# Fitting a helical minibinder to a YopX domain

This site on a YopX protein domain-containing protein posed a mixed chemical problem. Hydrophobic side chains lay among polar groups and stretches of loop backbone, so a binder had to cover the former while making up for the water it stripped from the latter.

Target sequence: MATMIKFRAWENKNKTYLYNVQCAYDTLGGFVKYDDGEDADYEESCFGDFLDNKRYDVEQFTGLKDVNGNDIYVGDILKTKAGLIQIVDQGILAIDREDIISGFYANNLSDDKPHTFSYDDEIIGNVHANPELLEADK

The starting minibinder, 87 residues long: SDYLDKAAVERIKNILKKGKADFYELARLFSYAMKYYYLLRKAYYGEIELTKEEKELIKELLEEIKELFKKQNYEEVFEEQMEKFKQ

All structures and binding effects described here came from computed models of the complex, and none was measured. Each step mutated the parent sequence, meaning the best design up to that point.

## The face of helix 2

The first step changed binder tyrosine 24 to tryptophan and tyrosine 38 to alanine. Tyr24 had rested against target Phe7 and Leu51 and hydrogen-bonded to Gln90, while Tyr38 had touched target Leu28. Applied to the parent sequence, the pair was predicted to disfavor binding, and it was dropped. No reliable pose emerged, and either the larger ring at 24 or the missing one at 38 could have been responsible.

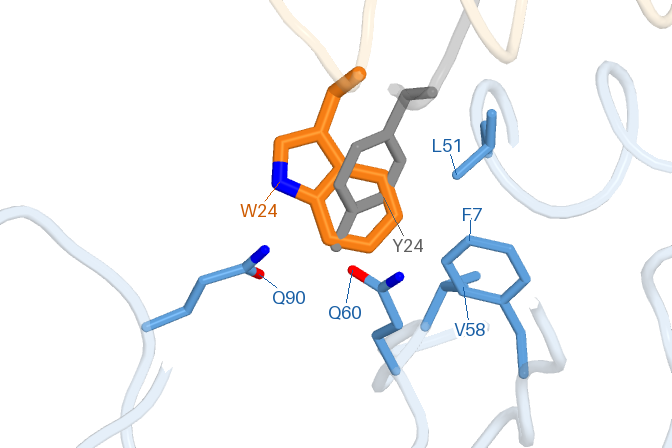
Binder tyrosine 24 (gray) to tryptophan (orange), with target Phe7, Leu51, Val58, Gln60 and Gln90 in blue. Each close-up shows one of several predicted models, with close polar atoms joined by dashes; the text follows the consensus of the predictions, so the two can differ.

Next came serine 31 to glutamate, where the serine had only grazed target Gln22, Ala24, Tyr25 and Phe47. Predicted binding strength was lower than for the parent sequence, which stayed in place. The variant could not be placed with confidence, but a long, charged side chain probably fitted poorly so close to the target's loop.

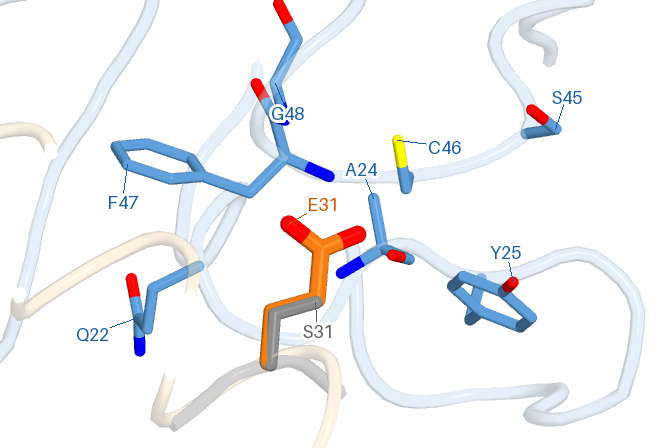
Serine 31 to glutamate, laid onto the parent's pose near target Gln22, Ala24, Tyr25 and Phe47.

## Helix 4 and the target's N-terminal loop

Valine 77 to glutamine altered a helix 4 residue that had leaned on target Thr3 and Ile5. In this variant the modelled interaction was strengthened, and it became the parent sequence. Gln77 still lay against target Ile5 and also hydrogen-bonded to its backbone, while binder Leu26 and Tyr74 gained contact with the same residue. The amide probably helped by satisfying a main-chain group, which a valine side chain cannot do.

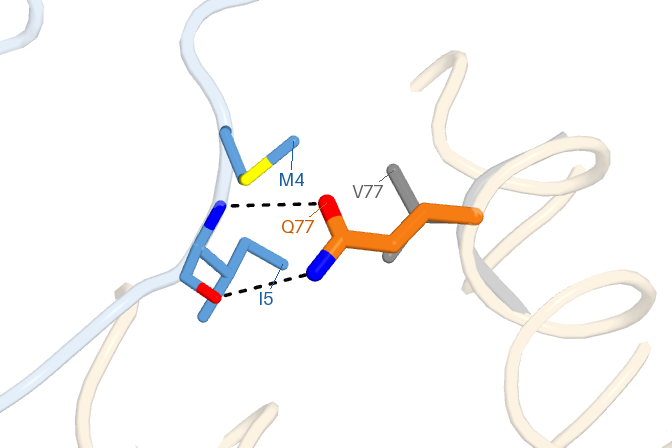
Valine 77 to glutamine beside target Met4 and Ile5, with the old binder laid onto the new pose.

## The target's Phe7 patch and nearby loops

Binder tyrosine 24 to methionine replaced the ring lying on target Phe7 and Leu51 with a flexible chain. The predicted direction for binding was steeply downward, and the tyrosine stayed. With no dependable pose to inspect, I could only suspect that this patch preferred a flat, rigid partner.

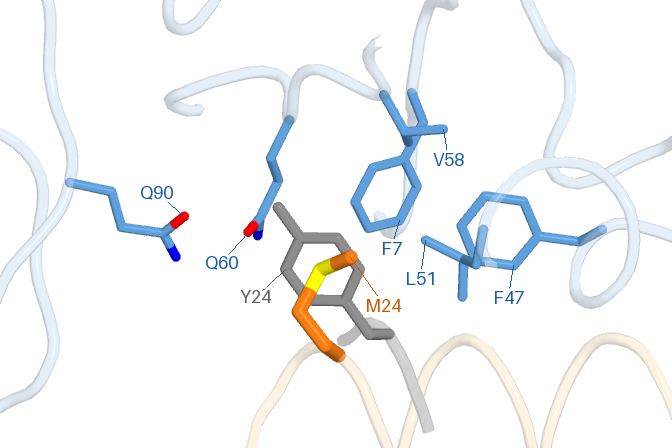
Tyrosine 24 to methionine, with target Phe7, Phe47, Leu51 and Gln90.

The following step combined tyrosine 24 to methionine with tyrosine 74 to lysine. Binder Tyr24 had covered the same patch, and Tyr74 had lain along target Ala2, Thr3 and Ile5, hydrogen-bonding to the Thr3 backbone. Together the mutations were computed to disfavor binding, and neither was kept. In a shifted pose, Met24 reached target Phe7 and Leu51, while Lys74 found no lasting partner. Binder Ser31 traded a backbone hydrogen bond at target Phe47 for one at Gln22. The contacts did not explain why the pair suffered less than methionine alone.

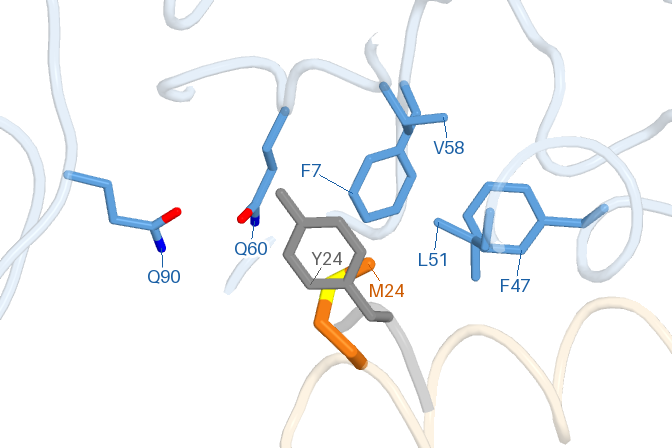
Tyrosine 24 to methionine in the double mutant, with target Phe7, Leu51, Gln60 and Gln90.

Glutamine 77 to tyrosine came together with phenylalanine 85 to leucine. Gln77 had held the backbone of target Ile5, and Phe85 had touched target Tyr25. Expected binding strength fell far below that of the parent sequence, so the pair was discarded. Tyr77 kept both the packing and the hydrogen bond, Leu85 met target Phe31, and binder Phe23 lost contact with target Ile5. Bulk at 77 may have disturbed the fit, although this step alone could not separate the mutations.

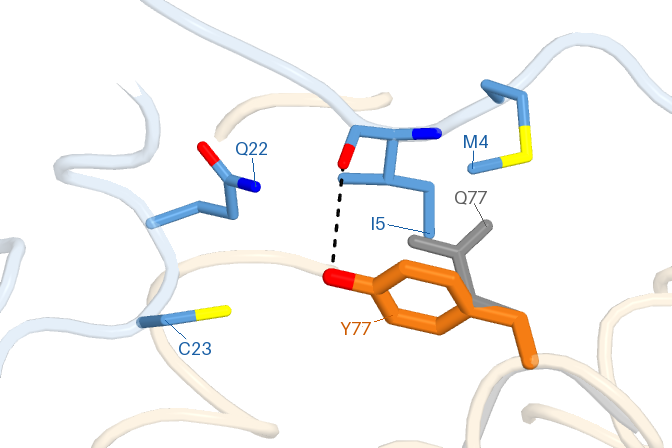
Glutamine 77 to tyrosine, with target Met4, Ile5, Gln22 and Cys23.

Tyrosine 24 to leucine put a branched aliphatic group where the ring had met target Phe7 and Leu51. The predicted interaction was greatly weakened, and the parent sequence stood. No trustworthy pose resulted, but the loss suggested that hydrophobicity alone was insufficient here.

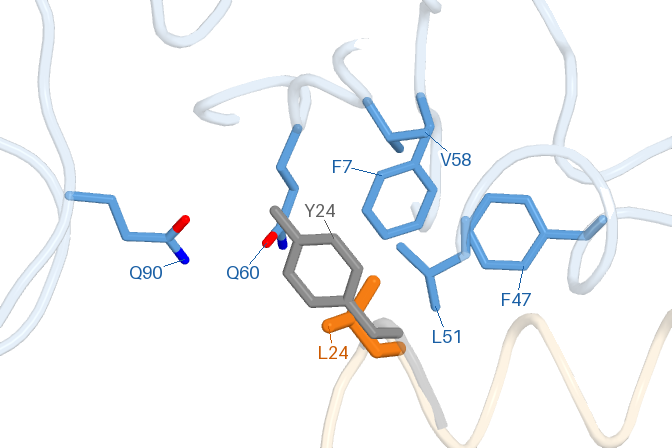
Tyrosine 24 to leucine, with target Phe7, Leu51, Val58 and Gln90.

Glutamine 77 to phenylalanine removed the amide that bonded to the main chain of target Ile5. Computed binding moved downward, and glutamine was retained. Phe77 touched target Ile5 without a hydrogen bond, and binder Tyr74 lost its packing against target Thr3, though helix 2 gained contacts with target Gly48 and Cys46. The missing bond was a plausible cost, and the earlier tyrosine variant hinted that ring bulk might matter too.

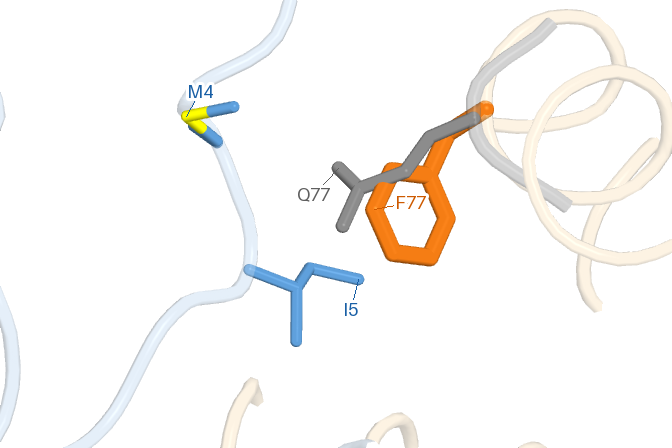
Glutamine 77 to phenylalanine, with target Met4 and Ile5.

Tyrosine 24 to lysine introduced a positive charge in place of the ring on target Phe7 and Leu51. Applied to the parent sequence, it was predicted to disfavor binding strongly and was set aside. The binder's placement was uncertain. Lysine presumably lacked the ring's shape and also brought a charge to a nonpolar surface.

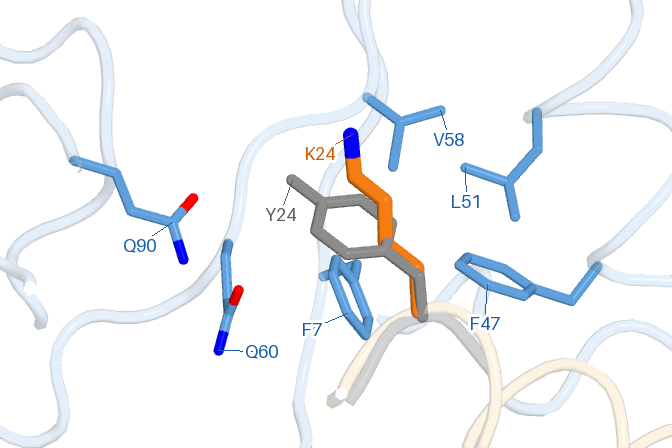
Tyrosine 24 to lysine, with target Phe7, Phe47, Leu51 and Gln90.

One position along, phenylalanine 23 to glutamine replaced a binder ring that had contacted target Thr3, Ile5, Phe7 and Gln60. Modelled binding strength was higher than for the parent sequence, and the mutation was carried forward. Gln23 stayed against target Ile5 and Gln60 and hydrogen-bonded to Gln60 and the Thr3 backbone. Binder Tyr24 picked up target Gln60, while binder Tyr74 gave up its packing on target Thr3. This partly polar corner apparently suited an amide better than a plain aromatic ring.

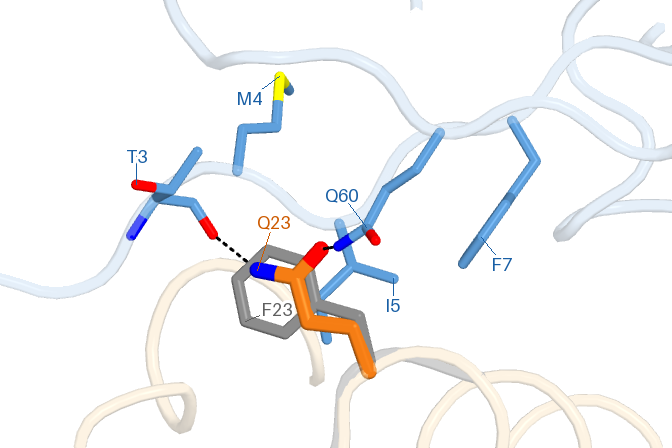
Phenylalanine 23 to glutamine, with target Thr3, Ile5, Phe7 and Gln60.

## Around the target's Tyr25 and Phe47

Methionine 34 to leucine was paired with lysine 35 to leucine. Both original binder residues had lain against target Tyr25, and the methionine also reached target Cys23. In this variant the computed interaction was severely weakened, and both mutations were dropped. There was no convincing pose. Leucine may have lacked the reach of the unbranched chains, but neither position could be blamed individually.

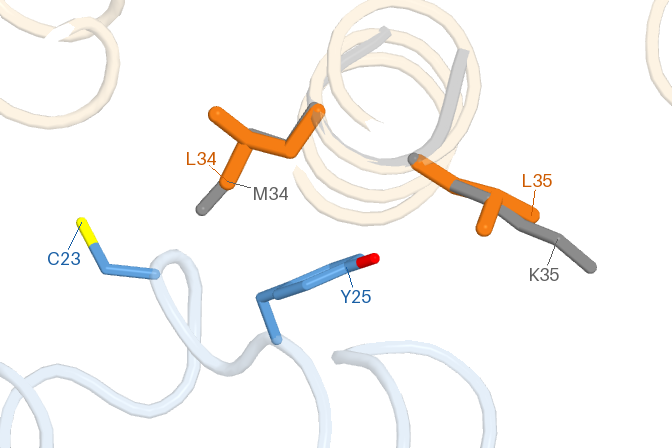
Methionine 34 to leucine and lysine 35 to leucine, laid onto the parent's pose beside target Cys23 and Tyr25.

Alanine 27 to glutamine enlarged a binder side chain whose methyl group had sat against target Phe7 and Phe47. The prediction for binding pointed sharply downward, so alanine remained. The complex could not be modelled reliably, and the likeliest reading was that those rings left no room for a long polar group.

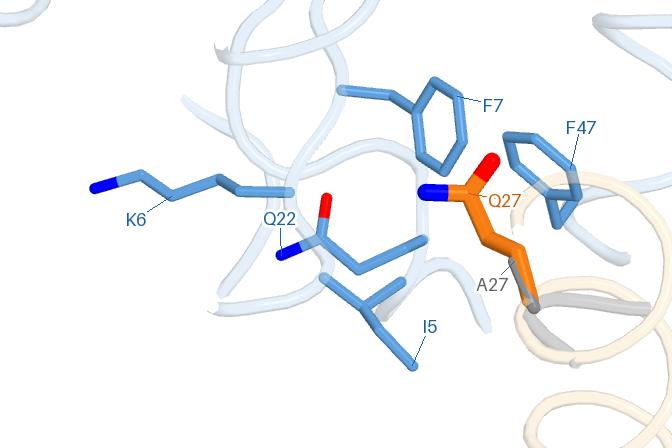
Alanine 27 to glutamine, laid onto the parent's pose among target Ile5, Phe7, Gln22 and Phe47.

Phenylalanine 85 to leucine was then made alone, at the helix 4 position touching target Tyr25. It was predicted to favor binding strongly and joined the parent sequence. Leu85 kept that contact, binder Phe30 gained target Gln22 and Cys23, and binder Ser31 gained a hydrogen bond to the backbone of target Ala24. Contacts from binder Tyr24 to target Gln60 and from binder Arg28 to target Leu51 lapsed. The smaller residue may have let helix 2 settle against the loop. This cast suspicion on Tyr77 in the earlier pairing, although binder position 23 had also changed since then.

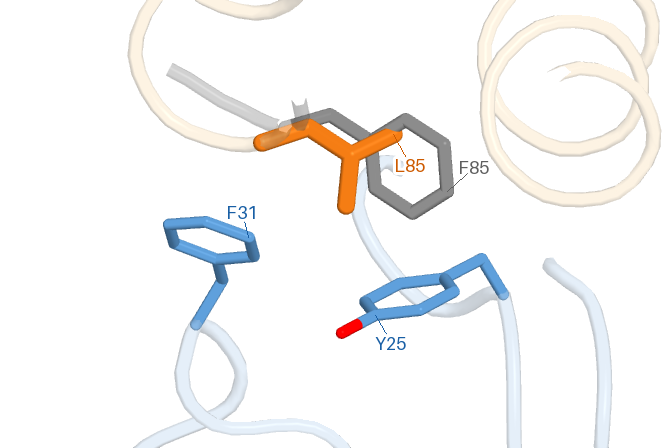
Phenylalanine 85 to leucine, with target Tyr25 and Phe31.

Arginine 28 to isoleucine came with phenylalanine 30 to leucine. Arg28 had touched target Phe47 and formed a salt bridge with Asp52, while Phe30 had covered target Gln22 and Cys23. Predicted binding strength exceeded that of the parent sequence, and both mutations were kept. Ile28 nestled against target Phe47 and Leu51, Leu30 only brushed target Gln22, and binder Ala27 gained contact with that glutamine. Nonpolar packing may have outweighed the lost salt bridge, or less bulk at 30 may have eased the fit; neither mutation was tested alone.

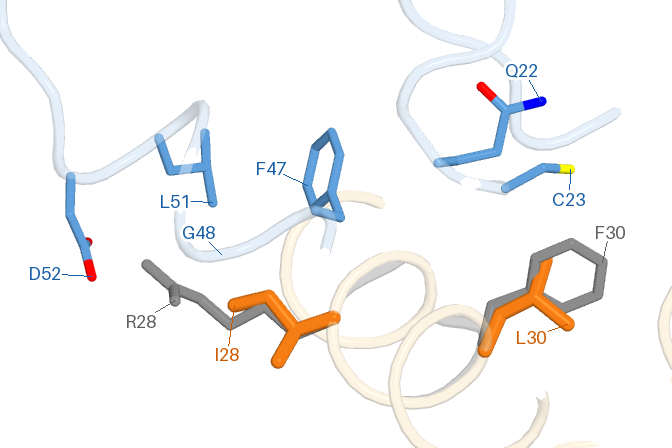
Arginine 28 to isoleucine and phenylalanine 30 to leucine, with target Gln22, Cys23, Phe47, Leu51 and Asp52.

Lysine 42 to arginine changed a binder residue in glancing contact with target Asp26. The modelled interaction was preserved at about the same level, and the parent sequence kept its lysine. Arg42 made no persistent contact, consistent with a peripheral position where either cation mattered little.

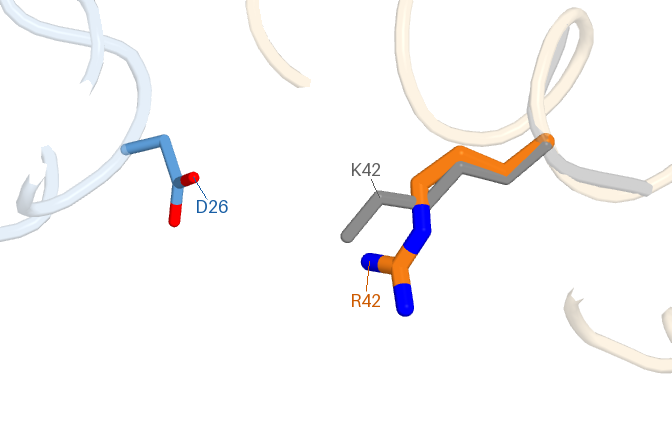
Lysine 42 to arginine, with target Asp26.

Serine 31 to alanine removed a hydroxyl from the binder. By then the serine hydrogen-bonded to the backbone of target Ala24 and Phe47 and fitted against Cys46 and Phe47. Predicted binding went far downward, and serine stayed. Ala31 scarcely reached target Cys46 and Phe47, and binder Ala27, Tyr32 and Met34 lost their contacts with target Gln22, Cys46 and Phe31, respectively. The hydroxyl probably held this part of the helix in register.

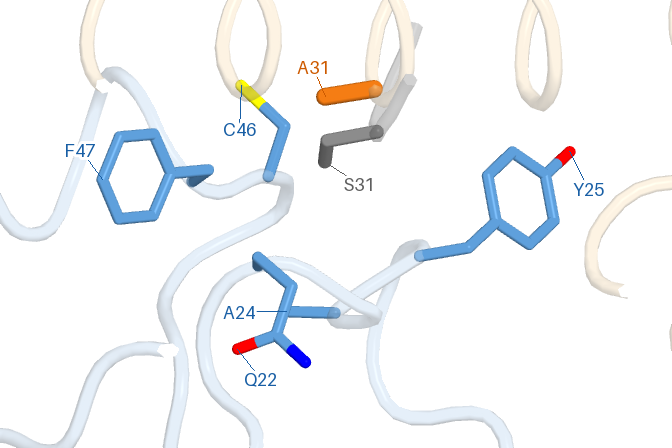
Serine 31 to alanine, with target Gln22, Ala24, Tyr25, Cys46 and Phe47.

## The interface as a whole

The best design carried phenylalanine 23 to glutamine, arginine 28 to isoleucine, phenylalanine 30 to leucine, valine 77 to glutamine and phenylalanine 85 to leucine. It was predicted to bind far better than the start, and its interface was modelled with confidence.

Its sequence: SDYLDKAAVERIKNILKKGKADQYELAILLSYAMKYYYLLRKAYYGEIELTKEEKELIKELLEEIKELFKKQNYEEQFEEQMEKLKQ

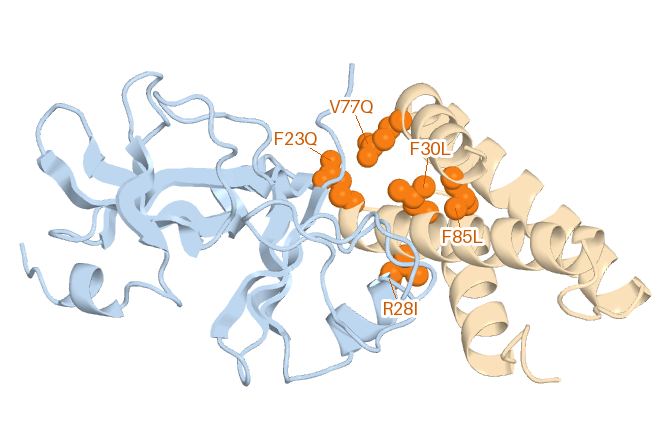
The whole final complex, with the target pale blue, the binder pale orange and the side chains that differ from the start as orange spheres.

The predictions favored a binder with a closely fitted hydrophobic center on helix 2. Binder Tyr24 covered target Phe7 and Leu51 and reached Gln90 with a hydrogen bond, while small Ala27 lay against target Phe7 and Phe47. Aliphatic residues at binder positions 28 and 30 were favored as a pair, and leucine at 85, alongside glutamine at 23 and 77, was preferred to phenylalanine against target Tyr25.

Around that center, the models favored neutral polar side chains that could bond to the target's backbone: binder Gln23 to target Thr3, Gln77 to target Ile5, and Ser31 to target Ala24 and Phe47. They argued against methionine, leucine or lysine at binder position 24, a long polar chain at 27, alanine or glutamate at 31, and an aromatic ring at 77. They also supported keeping binder Met34, Lys35, Tyr38 and Tyr74, though that evidence came only from paired mutations.